# Design review: a minibinder against an OmpA-like domain

A phenylalanine on a loop is the landmark of this site on the target, an OmpA-like domain-containing protein from Pseudomonadota. The binder is a helical miniprotein of 90 residues. All structures and outcomes described here are computed, so they are plausible predictions that no measurement has verified.

Target sequence: MASMRWCLWLAFGAMLLAGCQTVHKGLTPAQIAVLKQEGFKQTDEGWELGLSDKVLFDFDAYVVKPEATDNLQRLARNLLGVGLDRVRLDGHTDNVGAADYNQQLSLRRAQAVADVVTAAGMPAANVQVRGLGSTRPVADNGTAAGRAENRRVAIVITVE

Starting binder: MSMEKYKDYGITPEEVLKALEILKEGNKKNPALGFTEENEKEILAGDDEESASRLHRFLMSLRFLMGDQLPKEALEIVNTVIERFEKKYQ

That phenylalanine is target F59, and its neighbour is the acidic D60. A second target loop, which includes D94 to A98, leads into a helix bearing Y101, N102 and L105, while R147 and R151 form a basic patch nearby. The binder meets this surface mainly through helix 4. Each variant is made from, and compared with, the best design so far, called the template.

## The V96 loop and the D60 edge

R54V appears to improve predicted binding to the target. In binder helix 4, R54 lies against target V96 but also brings its positive charge close to target R147. Valine only grazes V96, and R147 gains a salt bridge with binder E42. Relief of charge repulsion is the likely benefit, evidently enough to offset some contacts lost by binder Y9 and R57. This variant becomes the template.

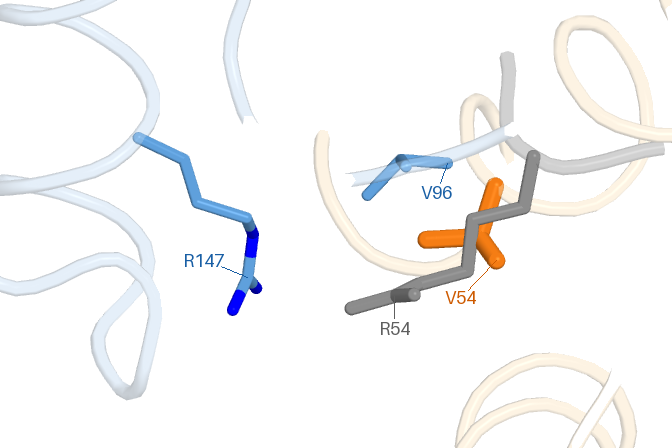
R54V beside target V96 and R147, with the old side chain in gray, the new one in orange and target residues in blue. These views use one predicted model apiece and draw its polar contacts as dashes; the text counts only contacts that most of the models share.

Our model suggests that E86K with Y89F enhances recognition of the target. E86, in binder helix 5, places an acid near target D60, whereas lysine offers the opposite charge, though with little direct contact. Binder position 89, in the terminal loop, rests on target F59 with either ring. Binder R57 also regains its hydrogen bond to the target V96 backbone and its contact with Y101. Better charge matching is a plausible cause, but this variant cannot separate the two mutations. Both are carried forward.

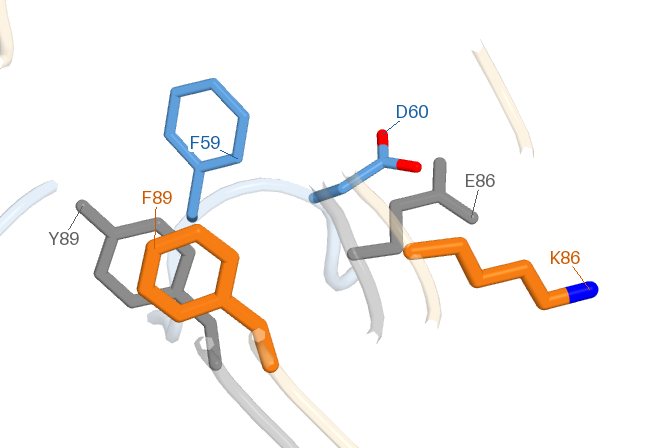
Y89F and E86K with target F59 and D60.

When A32S and M60K are introduced into the template, predicted binding is left essentially unchanged. Binder loop position 32 only brushes target A98 and A99, before and after. In helix 4, K60 keeps the methionine's contact with target Y101 and adds a salt bridge to target D60, while binder R57 loses contact with L105. The new ion pair may only repay the cost of taking its charges out of water. Neither mutation is kept.

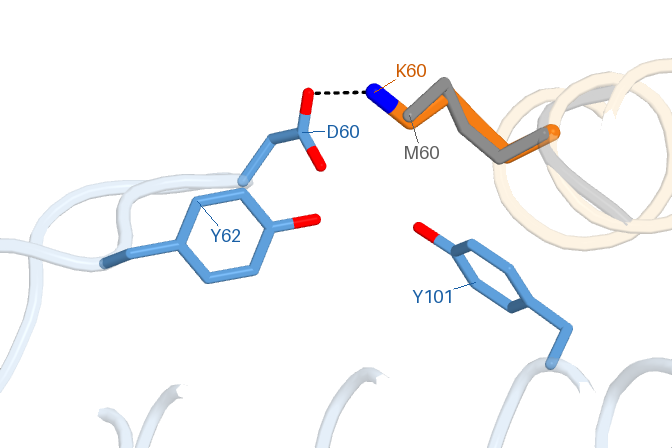
M60K with target D60, Y62 and Y101.

Introducing F58H and K86F is expected to lower binding to the target. Histidine in helix 4 covers target V96 and G97 as phenylalanine does, while F86 gives up the lysine's marginal contact with D60. A more polar ring against the loop or the loss of positive charge could be responsible, and the template stays as it is.

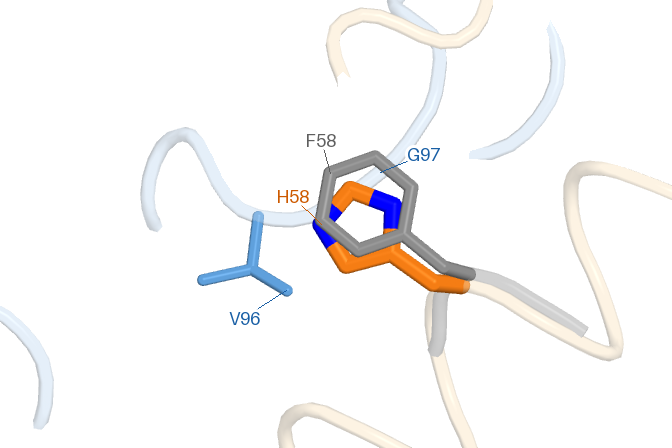
F58H against target V96 and G97.

## The periphery of the interface

Computed affinity after E42Y and E49Y stands level with that of the template. In binder helix 3, Y42 replaces a salt bridge to target R147 with a hydrogen bond. In helix 4, Y49 settles against target F59, which the glutamate hardly reaches. The changes may cancel, or each may matter little. The pair is not adopted.

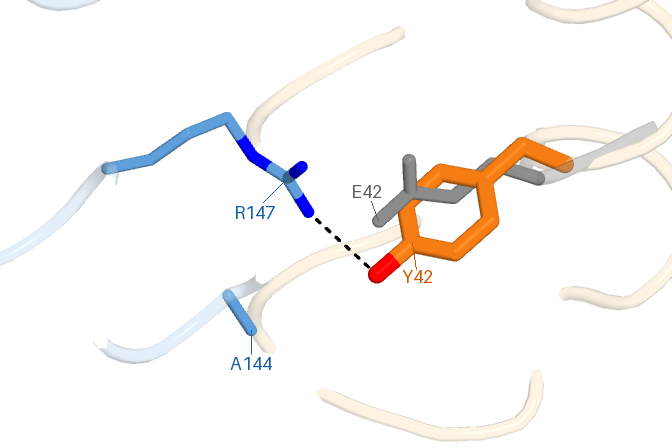
E42Y with target A144 and R147.

For the K5I variant, modelled binding probably persists unchanged. Neither lysine nor isoleucine at this position in binder helix 1 makes a lasting contact with the target, which fits the neutral result. K5 stays.

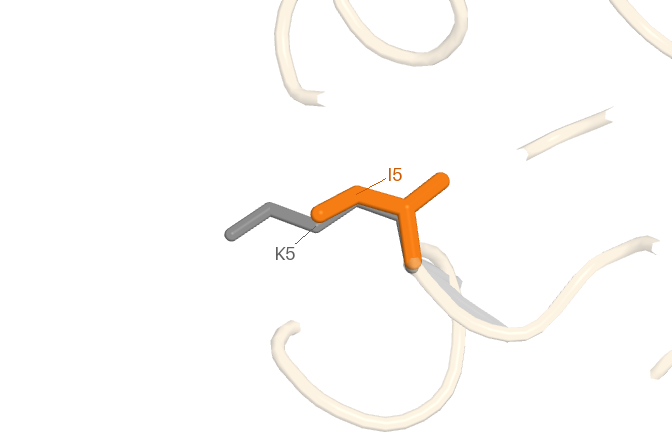
K5I, with no target residue near enough to be drawn.

L33I appears to have no effect on predicted binding. This binder loop residue skims target G97 and A98 in either form, so moving the branch point of the side chain changes little. Binder S61 loses its contact with G97 at no evident cost, and the template keeps L33.

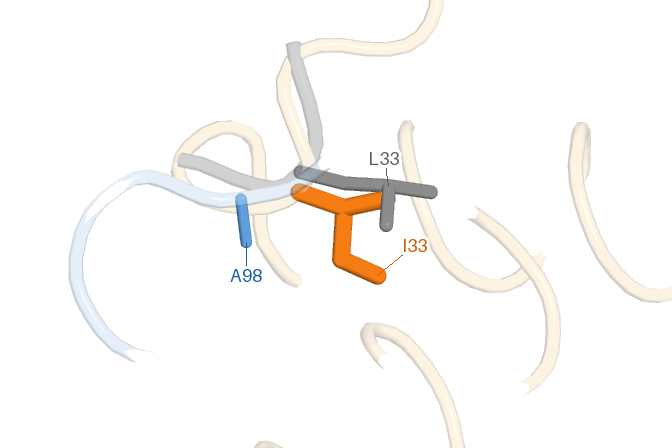
L33I near target A98.

## The basic patch and the F59 loop

Our model suggests that E50K with V54I severely hinders recognition of the target. E50, in binder helix 4, forms salt bridges with target R147 and R151 and lies against A144, although it also sits near the acidic D94. Lysine loses these contacts and faces R147 with a like charge. I54 meets target V96 much as valine does. The charge reversal is therefore the likelier cause, though it is not tested alone. Both mutations are dropped.

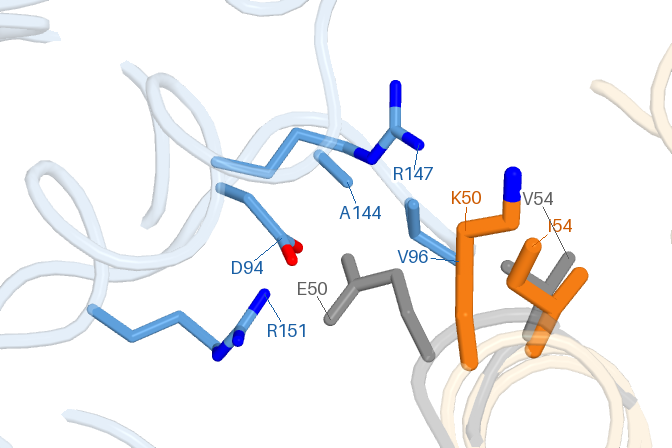
E50K and V54I with target D94, V96, A144, R147 and R151.

When K86E is introduced into the template, predicted binding is weakened. The lysine's glancing contact with target D60 disappears. Elsewhere, binder E49 gains contact with F59, but binder R57 loses its hydrogen bond to N102 and its packing against Y101 and L105. This reversal isolates one half of the earlier E86K and Y89F pair and indicates that lysine contributes in its own right, perhaps through longer-range attraction to D60. K86 is retained.

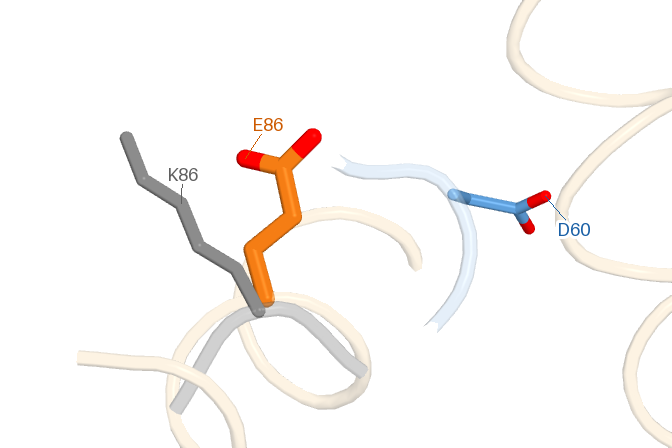
K86E near target D60.

Introducing S53L is predicted to raise binding to the target. Serine at this helix 4 position already touches target F59. Leucine keeps that contact, and the neighbouring binder A52 now joins it. A larger, nonpolar side chain probably covers the aromatic ring better than a small hydroxyl-bearing one can. S53L enters the template.

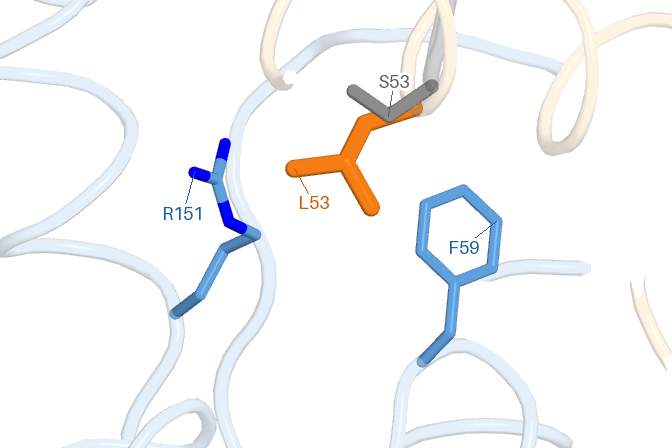
S53L with target F59 and R151.

## Around A98 and Y101

Computed affinity after S61D stands far below that of the template. S61, in binder helix 4, fits against target G97 and A98 and forms a hydrogen bond with the A98 backbone. With aspartate the binder adopts a different pose, in which D61 meets target S52, K54 and V55. The close fit against the loop probably cannot accommodate a larger, charged group, and the new contacts belong to a displaced binder. S61 stays.

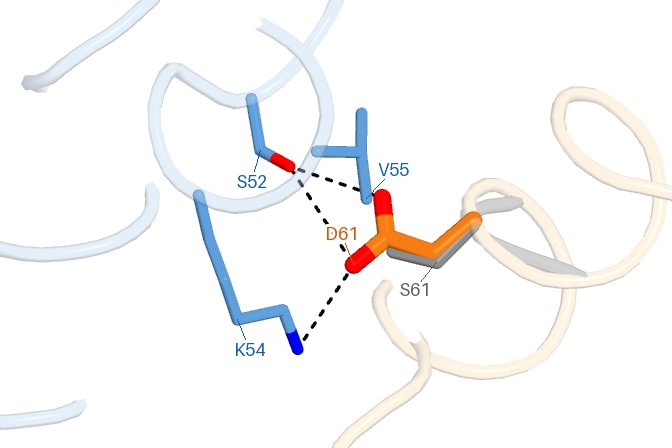
S61D with target S52, K54 and V55, the old binder laid onto the new pose.

For the variant combining M60V and K86N, modelled binding probably deteriorates. Binder V60 still touches target Y101, while N86 has no lasting contact with the target. Valine may cover the tyrosine less well and suits a helix less than methionine does, and asparagine again removes the positive charge near target D60. Their shares cannot be separated, and neither is kept.

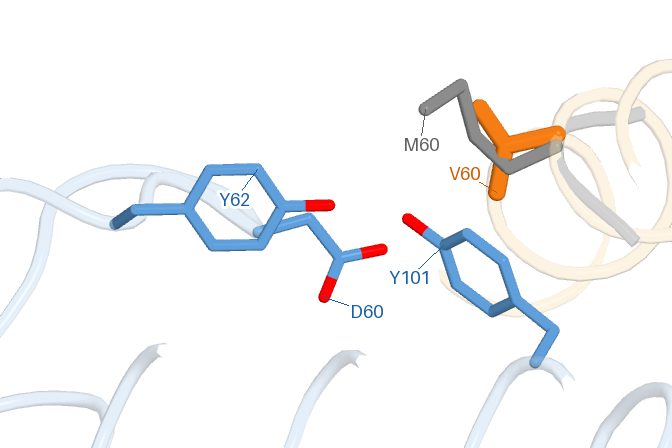
M60V with target D60, Y62 and Y101.

R57K with F85M appears to impair predicted binding. From helix 4, binder R57 forms a salt bridge with target D94, makes hydrogen bonds to N102 and the V96 backbone, and lies along V96, Y101 and L105. Lysine preserves all of these except the L105 contact. In helix 5, M85 scarcely reaches target F59, where phenylalanine packs against it, and binder A52 also loses touch with that ring. Either loss of packing could explain the result, so the template keeps both original residues.

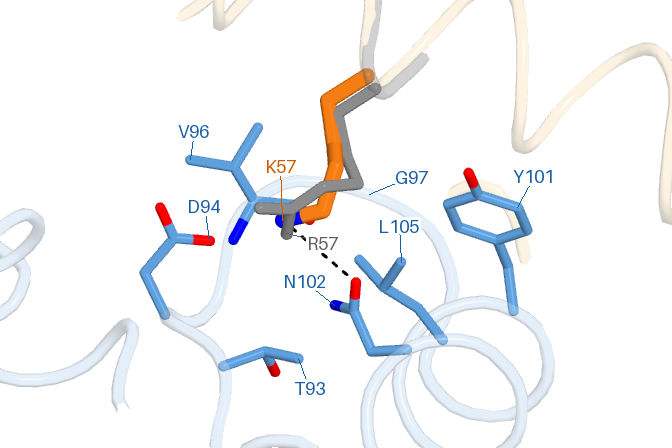
R57K among target T93, D94, V96, G97, Y101, N102 and L105.

## Across the D60 and D94 loops

Our model suggests that K86R does not affect recognition of the target. Arginine makes no stable contact, even with target D60, and binder A52 slips off F59. Because arginine is tolerated where glutamate is not, charge seems to matter more here than any particular contact. K86 remains.

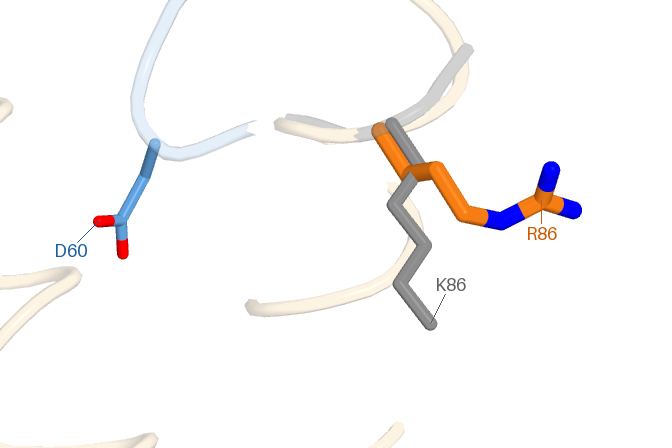
K86R near target D60.

When F58V is introduced into the template, computed binding is left essentially unchanged. Valine only skims target V96 and G97, where the ring lies against them, while binder L33 gains a backbone-to-backbone hydrogen bond with target A98 that may compensate. An aromatic ring thus seems dispensable here, although this does not settle whether histidine is tolerated. The mutation is not carried forward.

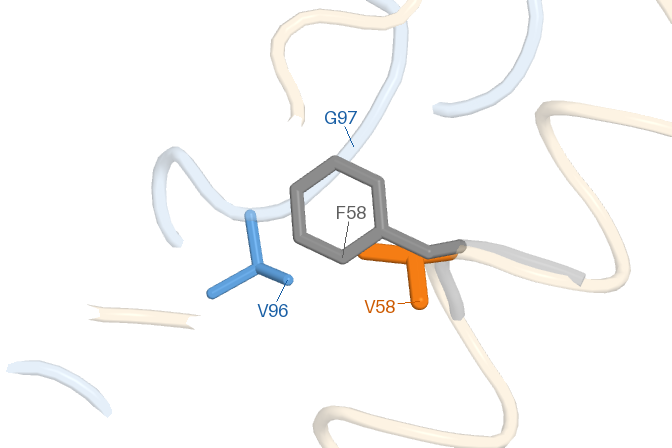
F58V beside target V96 and G97.

Introducing E49W is expected to leave binding to the target intact. Both side chains rest on target F59. Binder R57 gains a salt bridge with target D60 but also nears the like charge of R109, and binder E50 loses its packing against R147. As in the earlier variant with tyrosine here, an aromatic residue brings no net advantage, and E49 stays.

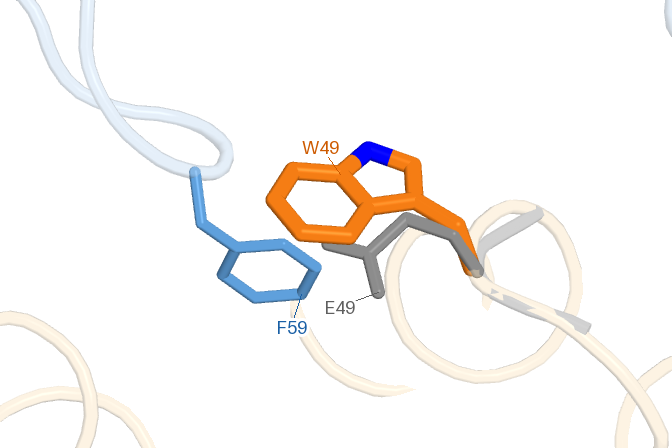
E49W against target F59.

Predicted affinity after R57M stands far below that of the template. Methionine still touches target Y101 and L105, but loses the D94 salt bridge, both hydrogen bonds and the packing against V96. This single mutation implies that nonpolar contact cannot replace the arginine's polar network. R57 is retained.

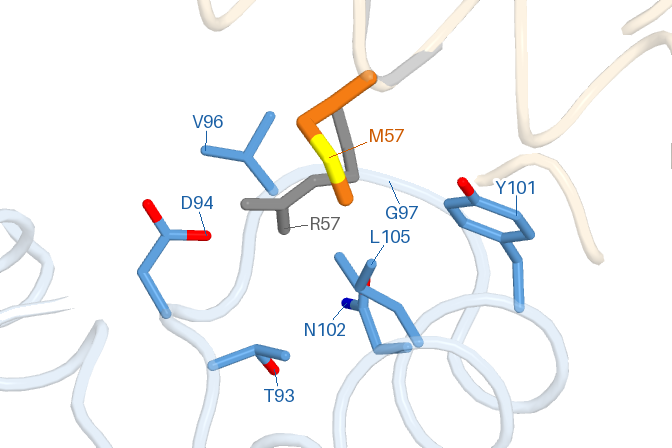
R57M among target T93, D94, V96, G97, Y101, N102 and L105.

## The interface as a whole

The best design in the series carries S53L, R54V, E86K and Y89F. Its predicted binding is far better than that of the starting binder, and its interface is modelled with confidence.

Final binder: MSMEKYKDYGITPEEVLKALEILKEGNKKNPALGFTEENEKEILAGDDEESALVLHRFLMSLRFLMGDQLPKEALEIVNTVIERFKKKFQ

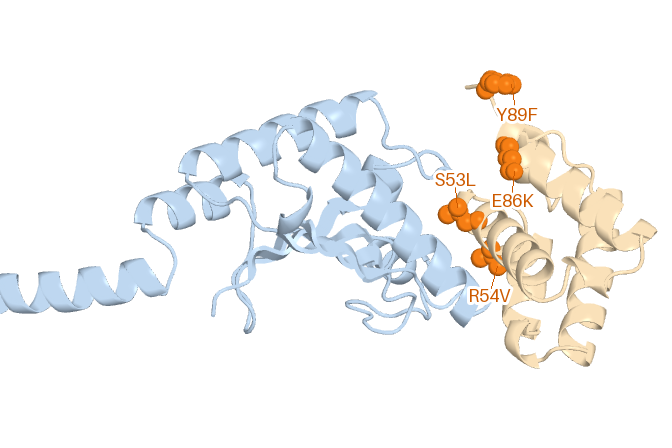
The final complex, with the target in pale blue, the binder in pale orange and side chains that differ from the start as orange spheres.

The predictions favor a binder whose helix 4 carries three polar anchors. Arginine at position 57 engages target D94, N102 and the V96 backbone, and a small serine at 61 fits the backbone of target A98. Glutamate at 50 pairs with target R147 and R151, though its evidence comes from a double mutation.

Around these anchors, the predictions favor nonpolar cover: leucine at binder position 53 against target F59, and valine at 54 against V96. Binder F85 on F59 and M60 on Y101 are reasonable to keep, but neither is tested alone. Position 86 does best with lysine or arginine, while the mutations tried at 5, 32, 33, 42 and 49 offer no gain, and 58 accepts valine.

The changes to avoid, according to the predictions, are a positive charge facing target R147 from binder position 50 or 54, an acid at 61 or 86, and a side chain at 57 that keeps the packing but gives up the charge and hydrogen bonds.